Editing a nanobody against a Chryseobacterium DUF4129 protein

The target was a DUF4129 domain-containing protein from Chryseobacterium, possibly a single domain of the full protein.

Target sequence: MKFEKSGDFRSAVRYQFLFVLKKLSDKKLITWNPEKTNKDYVAELQTSHLKNAFYDLSYIFDYVWYGEFTIDEESYIKFKNQYQSFKA

Starting nanobody sequence: QVQLVESGGGLVQAGGSLRLSCAASRRTSSIRIAAWFRQAPGKEREFVAKILLKFGIATYGDSVKGRFTISRDKGKNTVYLQMDSLKPEDTAVYYCAASDEYPLGNYEEDFDYWGQGTQVTVSS

Predicted structure:
Amino acid sequence: MKFEKSGDFRSAVRYQFLFVLKKLSDKKLITWNPEKTNKDYVAELQTSHLKNAFYDLSYIFDYVWYGEFTIDEESYIKFKNQYQSFKA
Amino acid sequence: QVQLVESGGGLVQAGGSLRLSCAASRRTSSIRIAAWFRQAPGKEREFVAKILLKFGIATYGDSVKGRFTISRDKGKNTVYLQMDSLKPEDTAVYYCAASDEYPLGNYEEDFDYWGQGTQVTVSS
């Protein structure tokens, strides 16, 4: 992925999160709409397992993307592993 | 109901080290953040460190960055604070705190569960 290779881990986290949204939408577990918030998607999910897993991943996206945390490669690898282990 | 119990406090000379522990009364998957705060006499509680338990990612207050390390025991309900290069100004009661939610801030009101505190005294 080009963001990982260039060291743009902020954008890499965003890509990983959007891929999670795509998986959920493809399985019809949410209705994807670019105007919805992450809280909207949590509310659409039916099971506590999916709600909790998605809530954790959405917080990491908010934490990294909206500037609370400057992400380095070590932290990115930990987040990537969580995003890639997500099962809908 | 989660109860937090701190241990490991004591008297240490400046430049020394201490390791604090915080144990939860029972395992809960709903706890998302653990933190350490401290309160010196006559001052408000001050944020020291927090850890995102699922990810192992830590954040530190400016006055302790580079000297303190927060960590968690894998698969256990215990969190540690390793305090190195201690200074007299680190003297305080140290409190463990935890939250079921991801708070936006590092303030006392952002955490739901609190321990009773453990005294750390650093002599010059």

The site comprised a helical stretch of the target from Tyr55 to Tyr66, a loop from Gly67 to Phe69, and a further helical stretch from Ser75 to Gln82. Numbering runs sequentially along each chain and follows no antibody scheme. Below, target residues are marked as such, and all others belong to the nanobody. All structures and outcomes were computed, and none was confirmed by experiment. Each round was built on and compared with the current lead, initially the starting design.

Round 1. Leu52Phe + Phe55Tyr changed CDR2, where Leu52 lay against target Tyr59 and Tyr63, and Phe55 against target Ile60, Phe79 and Gln82. The pair was predicted to weaken binding and was dropped. The complex could not be modelled reliably, so crowding by the larger residue at 52, or burial of the new hydroxyl at 55, remained conjecture.

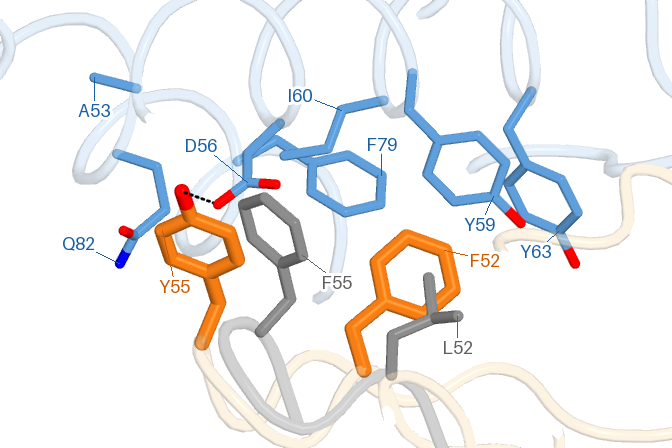
Leu52Phe and Phe55Tyr near target Tyr59, Ile60, Tyr63 and Phe79, with old side chains gray, new ones orange and target residues blue. Dashes in these pictures mark polar contacts in a single prediction; a bond that most other predictions lack is treated as absent in the text.

Round 2. Phe55Trp + Pro103Val + Gly105Phe replaced the same CDR2 ring, a CDR3 proline that grazed target Tyr59, and a glycine with no lasting contact. Together they were predicted to strengthen binding, and the variant became the current lead. Trp55 kept the old packing, extended it to target Asp56 and Tyr59, and hydrogen-bonded to target Gln82 and, through its backbone, target Lys78. The Val103 backbone bonded to target Tyr59, Phe105 covered target Gly67 and Glu68, and Leu104 settled against target Tyr59, Asp62 and Tyr63. The broader interface probably outweighed the loss of a salt bridge between Arg32 and target Asp56, though no single edit could be credited.

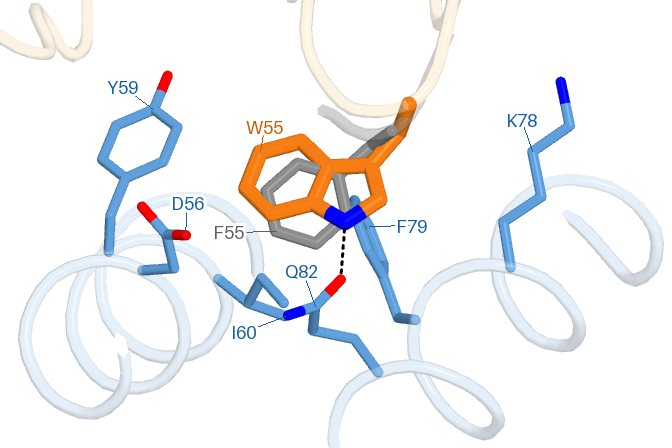
Phe55Trp among target Asp56, Ile60, Lys78, Phe79 and Gln82.

Round 3. Leu52Gln + Leu104Lys altered leucines that both touched target Tyr59 and Tyr63, with Leu104 also meeting target Asp62. This combination was predicted to impair binding and was set aside. Gln52 hydrogen-bonded to target Tyr59 but left target Tyr63, while Lys104 found no stable partner. Polar side chains were probably poor substitutes for leucine against these aromatic rings.

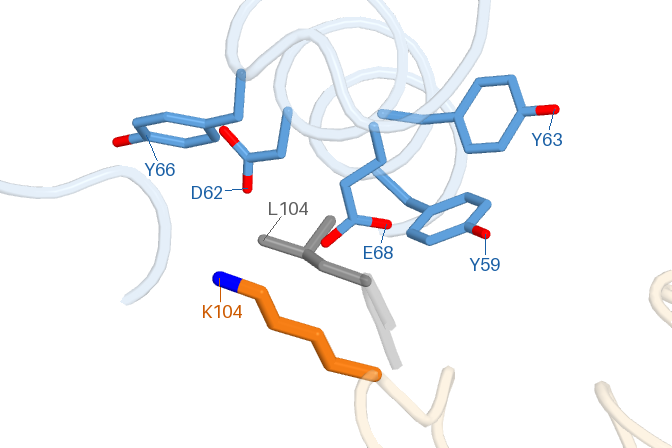
Leu104Lys near target Tyr59, Asp62 and Tyr63.

Round 4. Tyr102Lys replaced a CDR3 ring that rested on target Tyr55, Asp56 and Tyr59 and hydrogen-bonded to that aspartate. This lone edit was predicted to strengthen binding greatly and was carried forward. Lys102 still lay along both target tyrosines, but added a salt bridge to target Asp62, a hydrogen bond to target Ser58 and a backbone bond to target Tyr55. Lysine probably suited the spot because its hydrocarbon stem could pack against rings while its charged tip reached the acid.

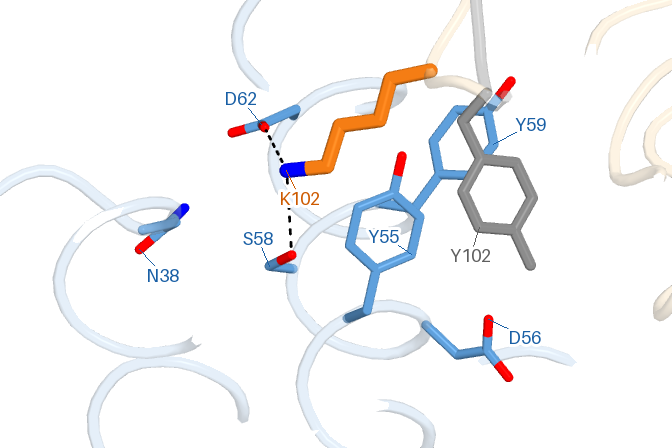
Tyr102Lys beside target Tyr55, Ser58, Tyr59 and Asp62.

Round 5. In Ile57Val + Glu108Pro, the isoleucine had nestled among target Phe69, Ser75, Lys78 and Phe79, whereas the glutamate had no regular contact. Binding was predicted to improve, and both edits entered the current lead. Val57 kept the same neighbours, and Pro108 stayed off the target. Lys50 and the Leu104 backbone now hydrogen-bonded to the backbone of target Glu68, and Gly56 took over the bond to target Lys78 from Trp55. Either a smaller side chain or a stiffer CDR3 may have allowed better seating.

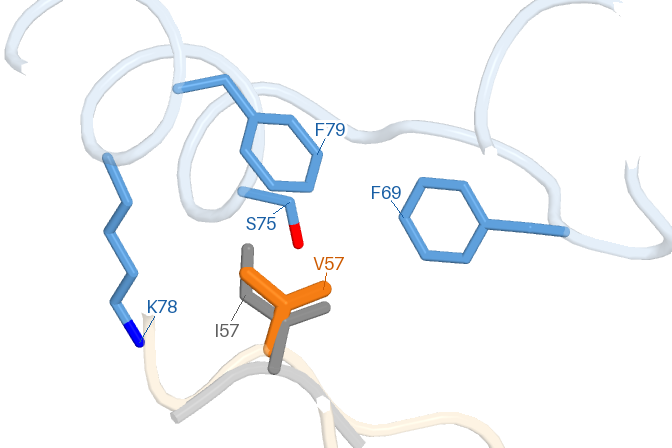
Ile57Val among target Phe69, Ser75, Lys78 and Phe79.

Round 6. Ile31Leu + Gly56Asp + Phe111Tyr involved two residues away from the interface and a glycine whose backbone bonded to target Lys78. Predicted binding was essentially unchanged, so the current lead stood. Asp56 preserved that bond, which needs no particular side chain, and Leu31 and Tyr111 remained out of contact.

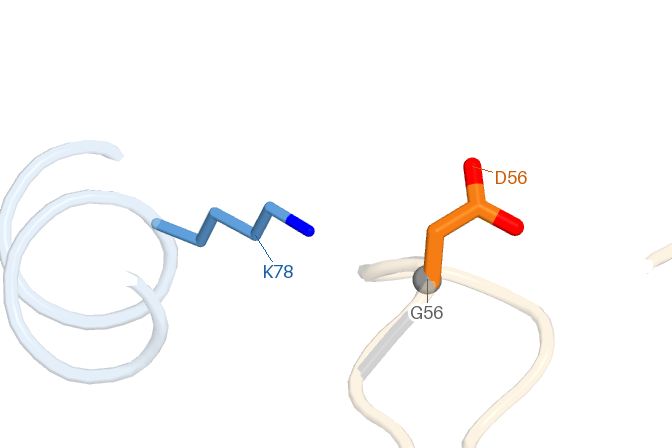
Gly56Asp beside target Lys78.

Round 7. Ala58His + Leu104Ile + Asn106Ala came next. Ala58 had skimmed target Phe69 and Asn106 target Glu68, while Leu104 had packed on target Tyr59, Asp62 and Tyr63 and bonded to the target Glu68 backbone. The set was predicted to weaken binding and was discarded. Ile104 kept the packing, but neither it nor Lys50 bonded to target Glu68, and Ala106 lost touch. Branching near the backbone at 104, or removal of the asparagine, may have shifted CDR3.

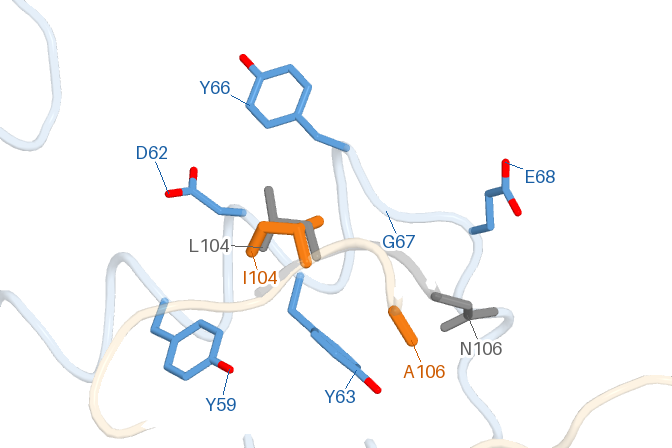
Leu104Ile and Asn106Ala near target Asp62, Tyr63 and Glu68.

Round 8. Arg32Asp + Thr59Leu exchanged a CDR1 arginine lying on target Tyr55 and Tyr59, and a threonine at the fringe of target Tyr63, Glu68 and Phe69. The changes were predicted to impair binding severely and were not kept. Leu59 packed against target Phe69, but Asp32 made no lasting contact, and Leu52 slipped off target Tyr59. A short acid probably could not reach the rings and may have been repelled by target Asp56.

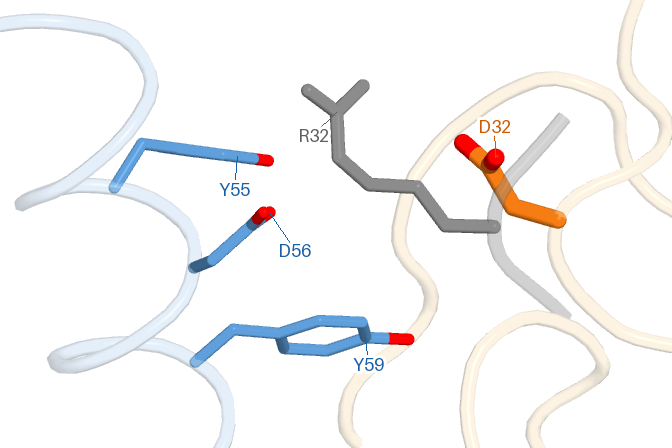
Arg32Asp near target Tyr55, Asp56 and Tyr59.

Round 9. Lys54Ser + Lys102Arg + Leu104Met replaced the lysines that formed salt bridges with target Asp56 and Asp62, respectively, and the leucine on target Tyr59, Asp62 and Tyr63. The variant was predicted to weaken binding sharply and was rejected. Both bridges vanished, as did the backbone bond from 104 to target Glu68. Arg102 retained only its packing on target Tyr55 and Tyr59, suggesting that positive charge without lysine's geometry was insufficient, although the accompanying edits confounded the comparison.

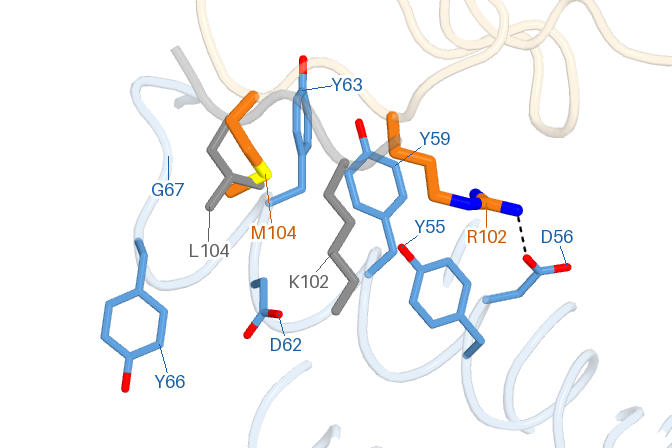
Lys102Arg and Leu104Met near target Tyr55, Tyr59, Asp62 and Tyr63.

Round 10. Trp55Phe + Lys102Tyr + Phe105Gly changed the residues that engaged target Gln82 and its neighbours, target Ser58 and Asp62, and target Gly67 and Glu68, respectively. These reversions were predicted to impair binding greatly, leaving the current lead in place. Phe55 still packed but could not hydrogen-bond to target Gln82, Tyr102 traded the salt bridge for a hydrogen bond to target Asp56, and Gly105 left the target loop uncovered. Given round 4, losing Lys102 probably accounted for much of the effect.

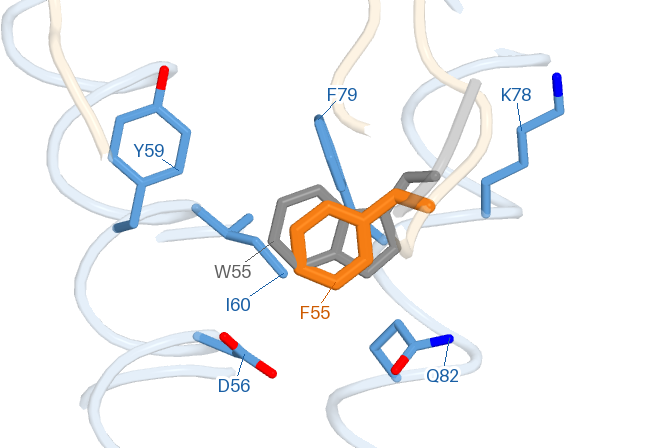
Trp55Phe among target Asp56, Ile60, Phe79 and Gln82.

Round 11. Arg32Lys altered the side chain resting on target Tyr55 and Tyr59. It was predicted to leave binding much as before and was not adopted. Lys32 touched only target Tyr59, so another long, basic residue apparently sufficed. The backbone bond from Lys102 to target Tyr55 also disappeared, at little evident cost.

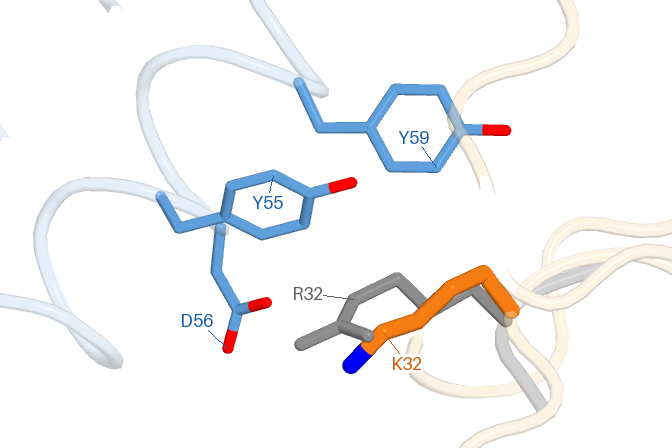
Arg32Lys near target Tyr55 and Tyr59.

Round 12. Gly56Asp, on its own, revisited the residue whose backbone bonded to target Lys78. No appreciable change in binding was predicted, and the glycine stayed. The bond persisted, but the new carboxylate formed no salt bridge with that lysine, which probably explained the lack of benefit.

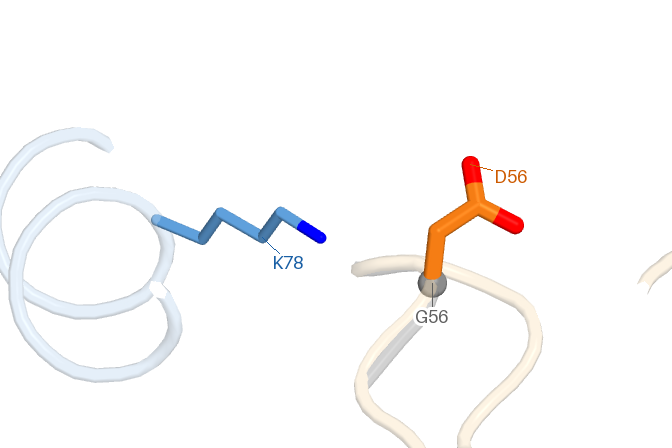
Gly56Asp next to target Lys78.

Round 13. Ala58Lys + Val103Ile + Leu104Phe enlarged an alanine bordering target Phe69, a valine bonded through its backbone to target Tyr59, and the leucine spanning target Tyr59, Asp62 and Tyr63. The trio was predicted to weaken binding markedly and was abandoned. Lys58 made no stable contact, and Ile103 lost the backbone bond. Phe104 exchanged target Tyr59 for target Gly67 and did not bond to target Glu68. The added bulk may have displaced CDR3.

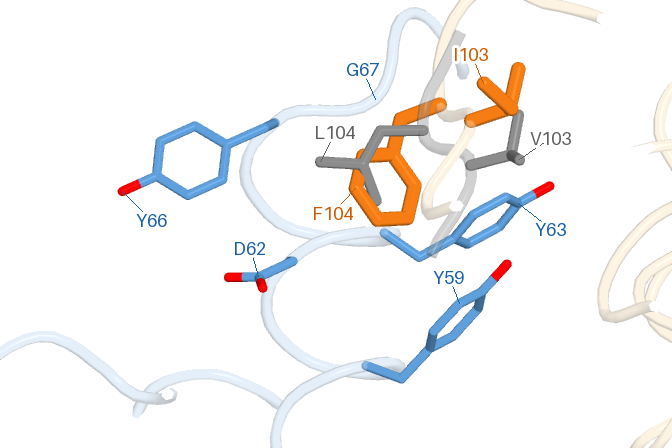
Val103Ile and Leu104Phe near target Tyr59, Asp62, Tyr63 and Gly67.

Round 14. Asn106Leu replaced a CDR3 residue that only brushed target Glu68. The edit was predicted to impair binding severely and was dropped. Leu106 made no lasting contact, Val57 left target Phe69, and the bonds from Lys50 to target Glu68 and from Lys102 to target Tyr55 were lost. The asparagine's own contact was too faint to explain this. Its polar amide may have supported the shape of CDR3, which would also fit the result with alanine in round 7.

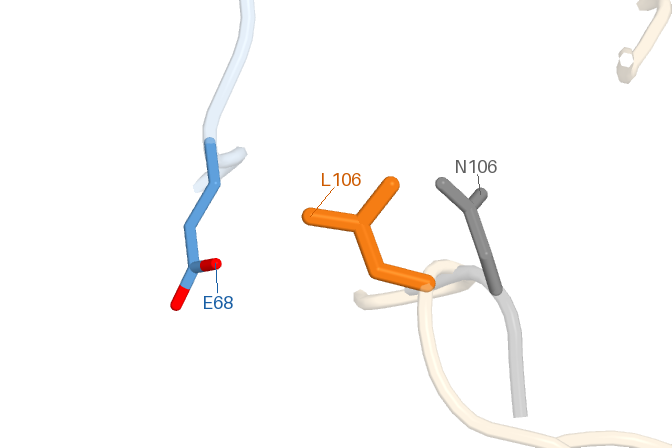
Asn106Leu near target Glu68.

Round 15. Arg32Lys + Trp55Phe + Lys102Tyr changed the arginine on target Tyr55 and Tyr59, the tryptophan bonded to target Gln82, and the lysine paired with target Asp62. Binding was predicted to weaken greatly, and the current lead was retained. The bonds to target Ser58, Asp62, Glu68 and Gln82 disappeared, and Lys32 lost contact. Since Arg32Lys alone had been neutral, the likelier causes lay at 102 and perhaps 55. Keeping Phe105 did not offset them.

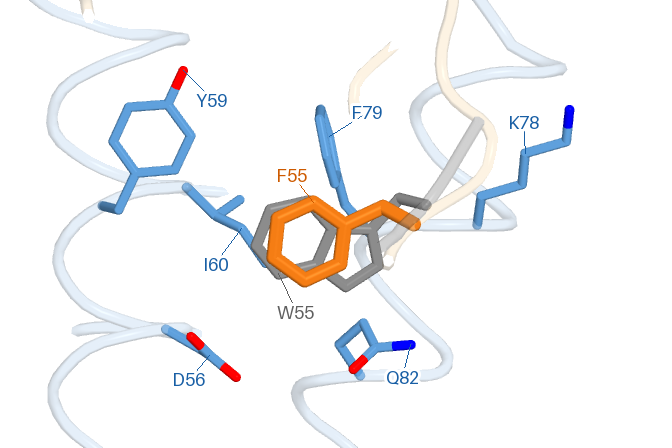
Trp55Phe near target Tyr59, Ile60, Phe79 and Gln82.

Round 16. In Ile33Val + Asp100Ser + Leu104Tyr, Ile33 had grazed target Tyr59 and Tyr63, Asp100 had grazed target Tyr55, and Leu104 had met target Tyr59, Asp62, Tyr63 and Glu68. The edits were predicted to impair binding substantially and were discarded. Tyr104 preserved the leucine's contacts, although Ser100 lost touch and Leu52 left target Tyr59. The contacts offered no clear explanation for so large an effect.

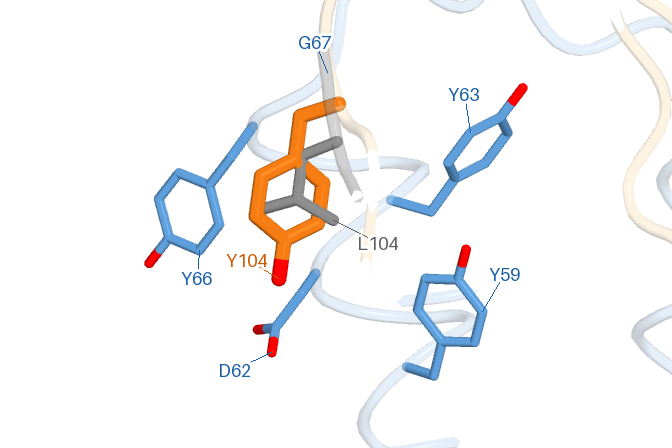
Leu104Tyr beside target Tyr59, Asp62 and Tyr63.

Round 17. Glu101Asn removed a charge in marginal contact with target Tyr55 and Tyr59. Predicted binding held steady, and the edit was not taken up. Asn101 was equally peripheral. The bonds from Lys50 to target Glu68 and from Lys102 to target Tyr55 were absent here too, so their loss alone probably did not explain the earlier setbacks.

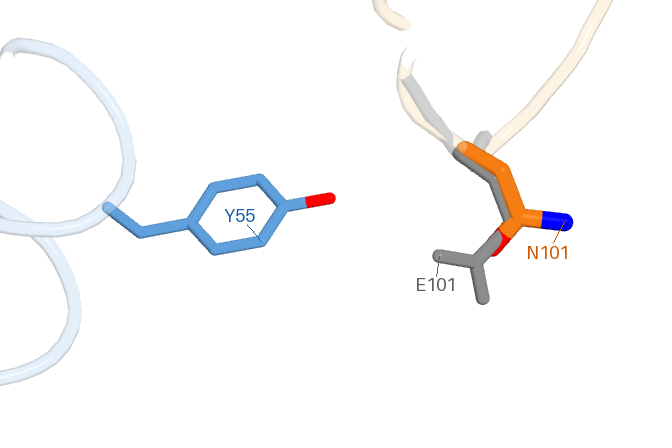
Glu101Asn near target Tyr55.

Round 18. Lys50Ser + Glu101Tyr replaced a lysine that lay on target Tyr63 and bonded to the target Glu68 backbone, along with the glutamate bordering target Tyr55 and Tyr59. The pair was predicted to weaken binding and was rejected. Ser50 scarcely reached target Tyr63 and made no bond to target Glu68, while Tyr101 gained no real packing. Losing the long lysine side chain was a plausible cause, though it was not tested alone.

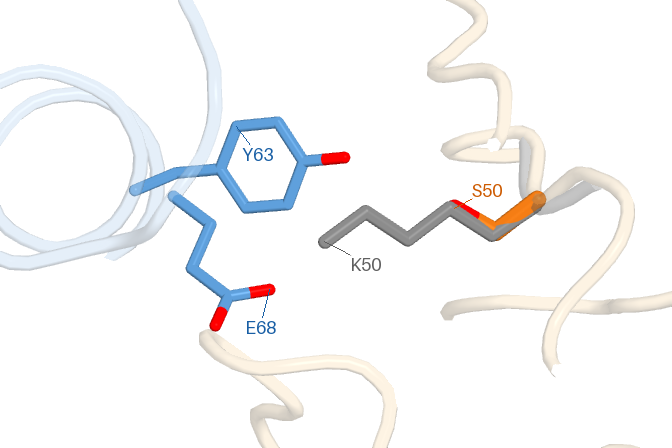
Lys50Ser near target Tyr63 and Glu68.

Round 19. Gly56Asp + Asp110Glu combined the position bonded to target Lys78 with a CDR3 residue lacking a steady partner. The prediction showed no real change in binding, and neither edit was kept. The backbone bond survived and Glu110 stayed clear of the target, so the interface had little reason to change.

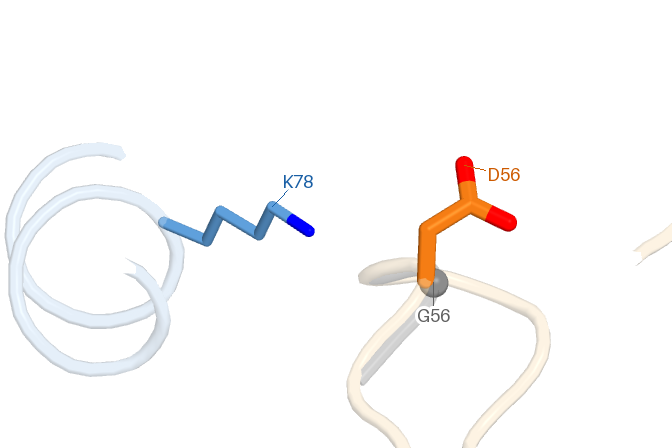
Gly56Asp alongside target Lys78.

The best design was the one from round 5, carrying Phe55Trp + Ile57Val + Tyr102Lys + Pro103Val + Gly105Phe + Glu108Pro. Its interface was modelled with confidence, and it was predicted to bind far more strongly than the starting design.

Final nanobody sequence: QVQLVESGGGLVQAGGSLRLSCAASRRTSSIRIAAWFRQAPGKEREFVAKILLKWGVATYGDSVKGRFTISRDKGKNTVYLQMDSLKPEDTAVYYCAASDEKVLFNYPEDFDYWGQGTQVTVSS

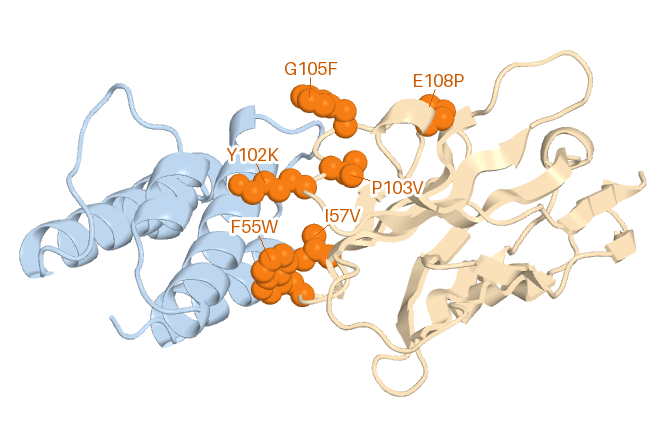
The final complex, with the target pale blue, the nanobody pale orange and side chains that differ from the start shown as orange spheres.

Overall, the predictions favored nonpolar packing on the target's aromatic rings, flanked by well-placed positive charges. The clearest preference was for lysine at 102, lying along target Tyr55 and Tyr59 and reaching target Ser58 and Asp62. Evidence from combined edits also favored tryptophan at 55 against target Ile60, Phe79 and Gln82, valine at 57 by target Phe69, and leucines at 52 and 104 on target Tyr59 and Tyr63. Val103 supplied a backbone bond and Phe105 covered the target loop, while Lys54 paired with target Asp56, Lys50 lay on target Tyr63, and position 32 accepted arginine or lysine.

The predictions argued against replacing Asn106 with a nonpolar residue and, less directly, against an acid at 32, shortening the interface lysines, or exchanging either leucine for a polar or aromatic residue. Even isoleucine and methionine at 104 appeared only in variants predicted to bind more weakly. The substitutions tried at 31, 56, 110 and 111, and asparagine at 101, were tolerated but offered no predicted gain.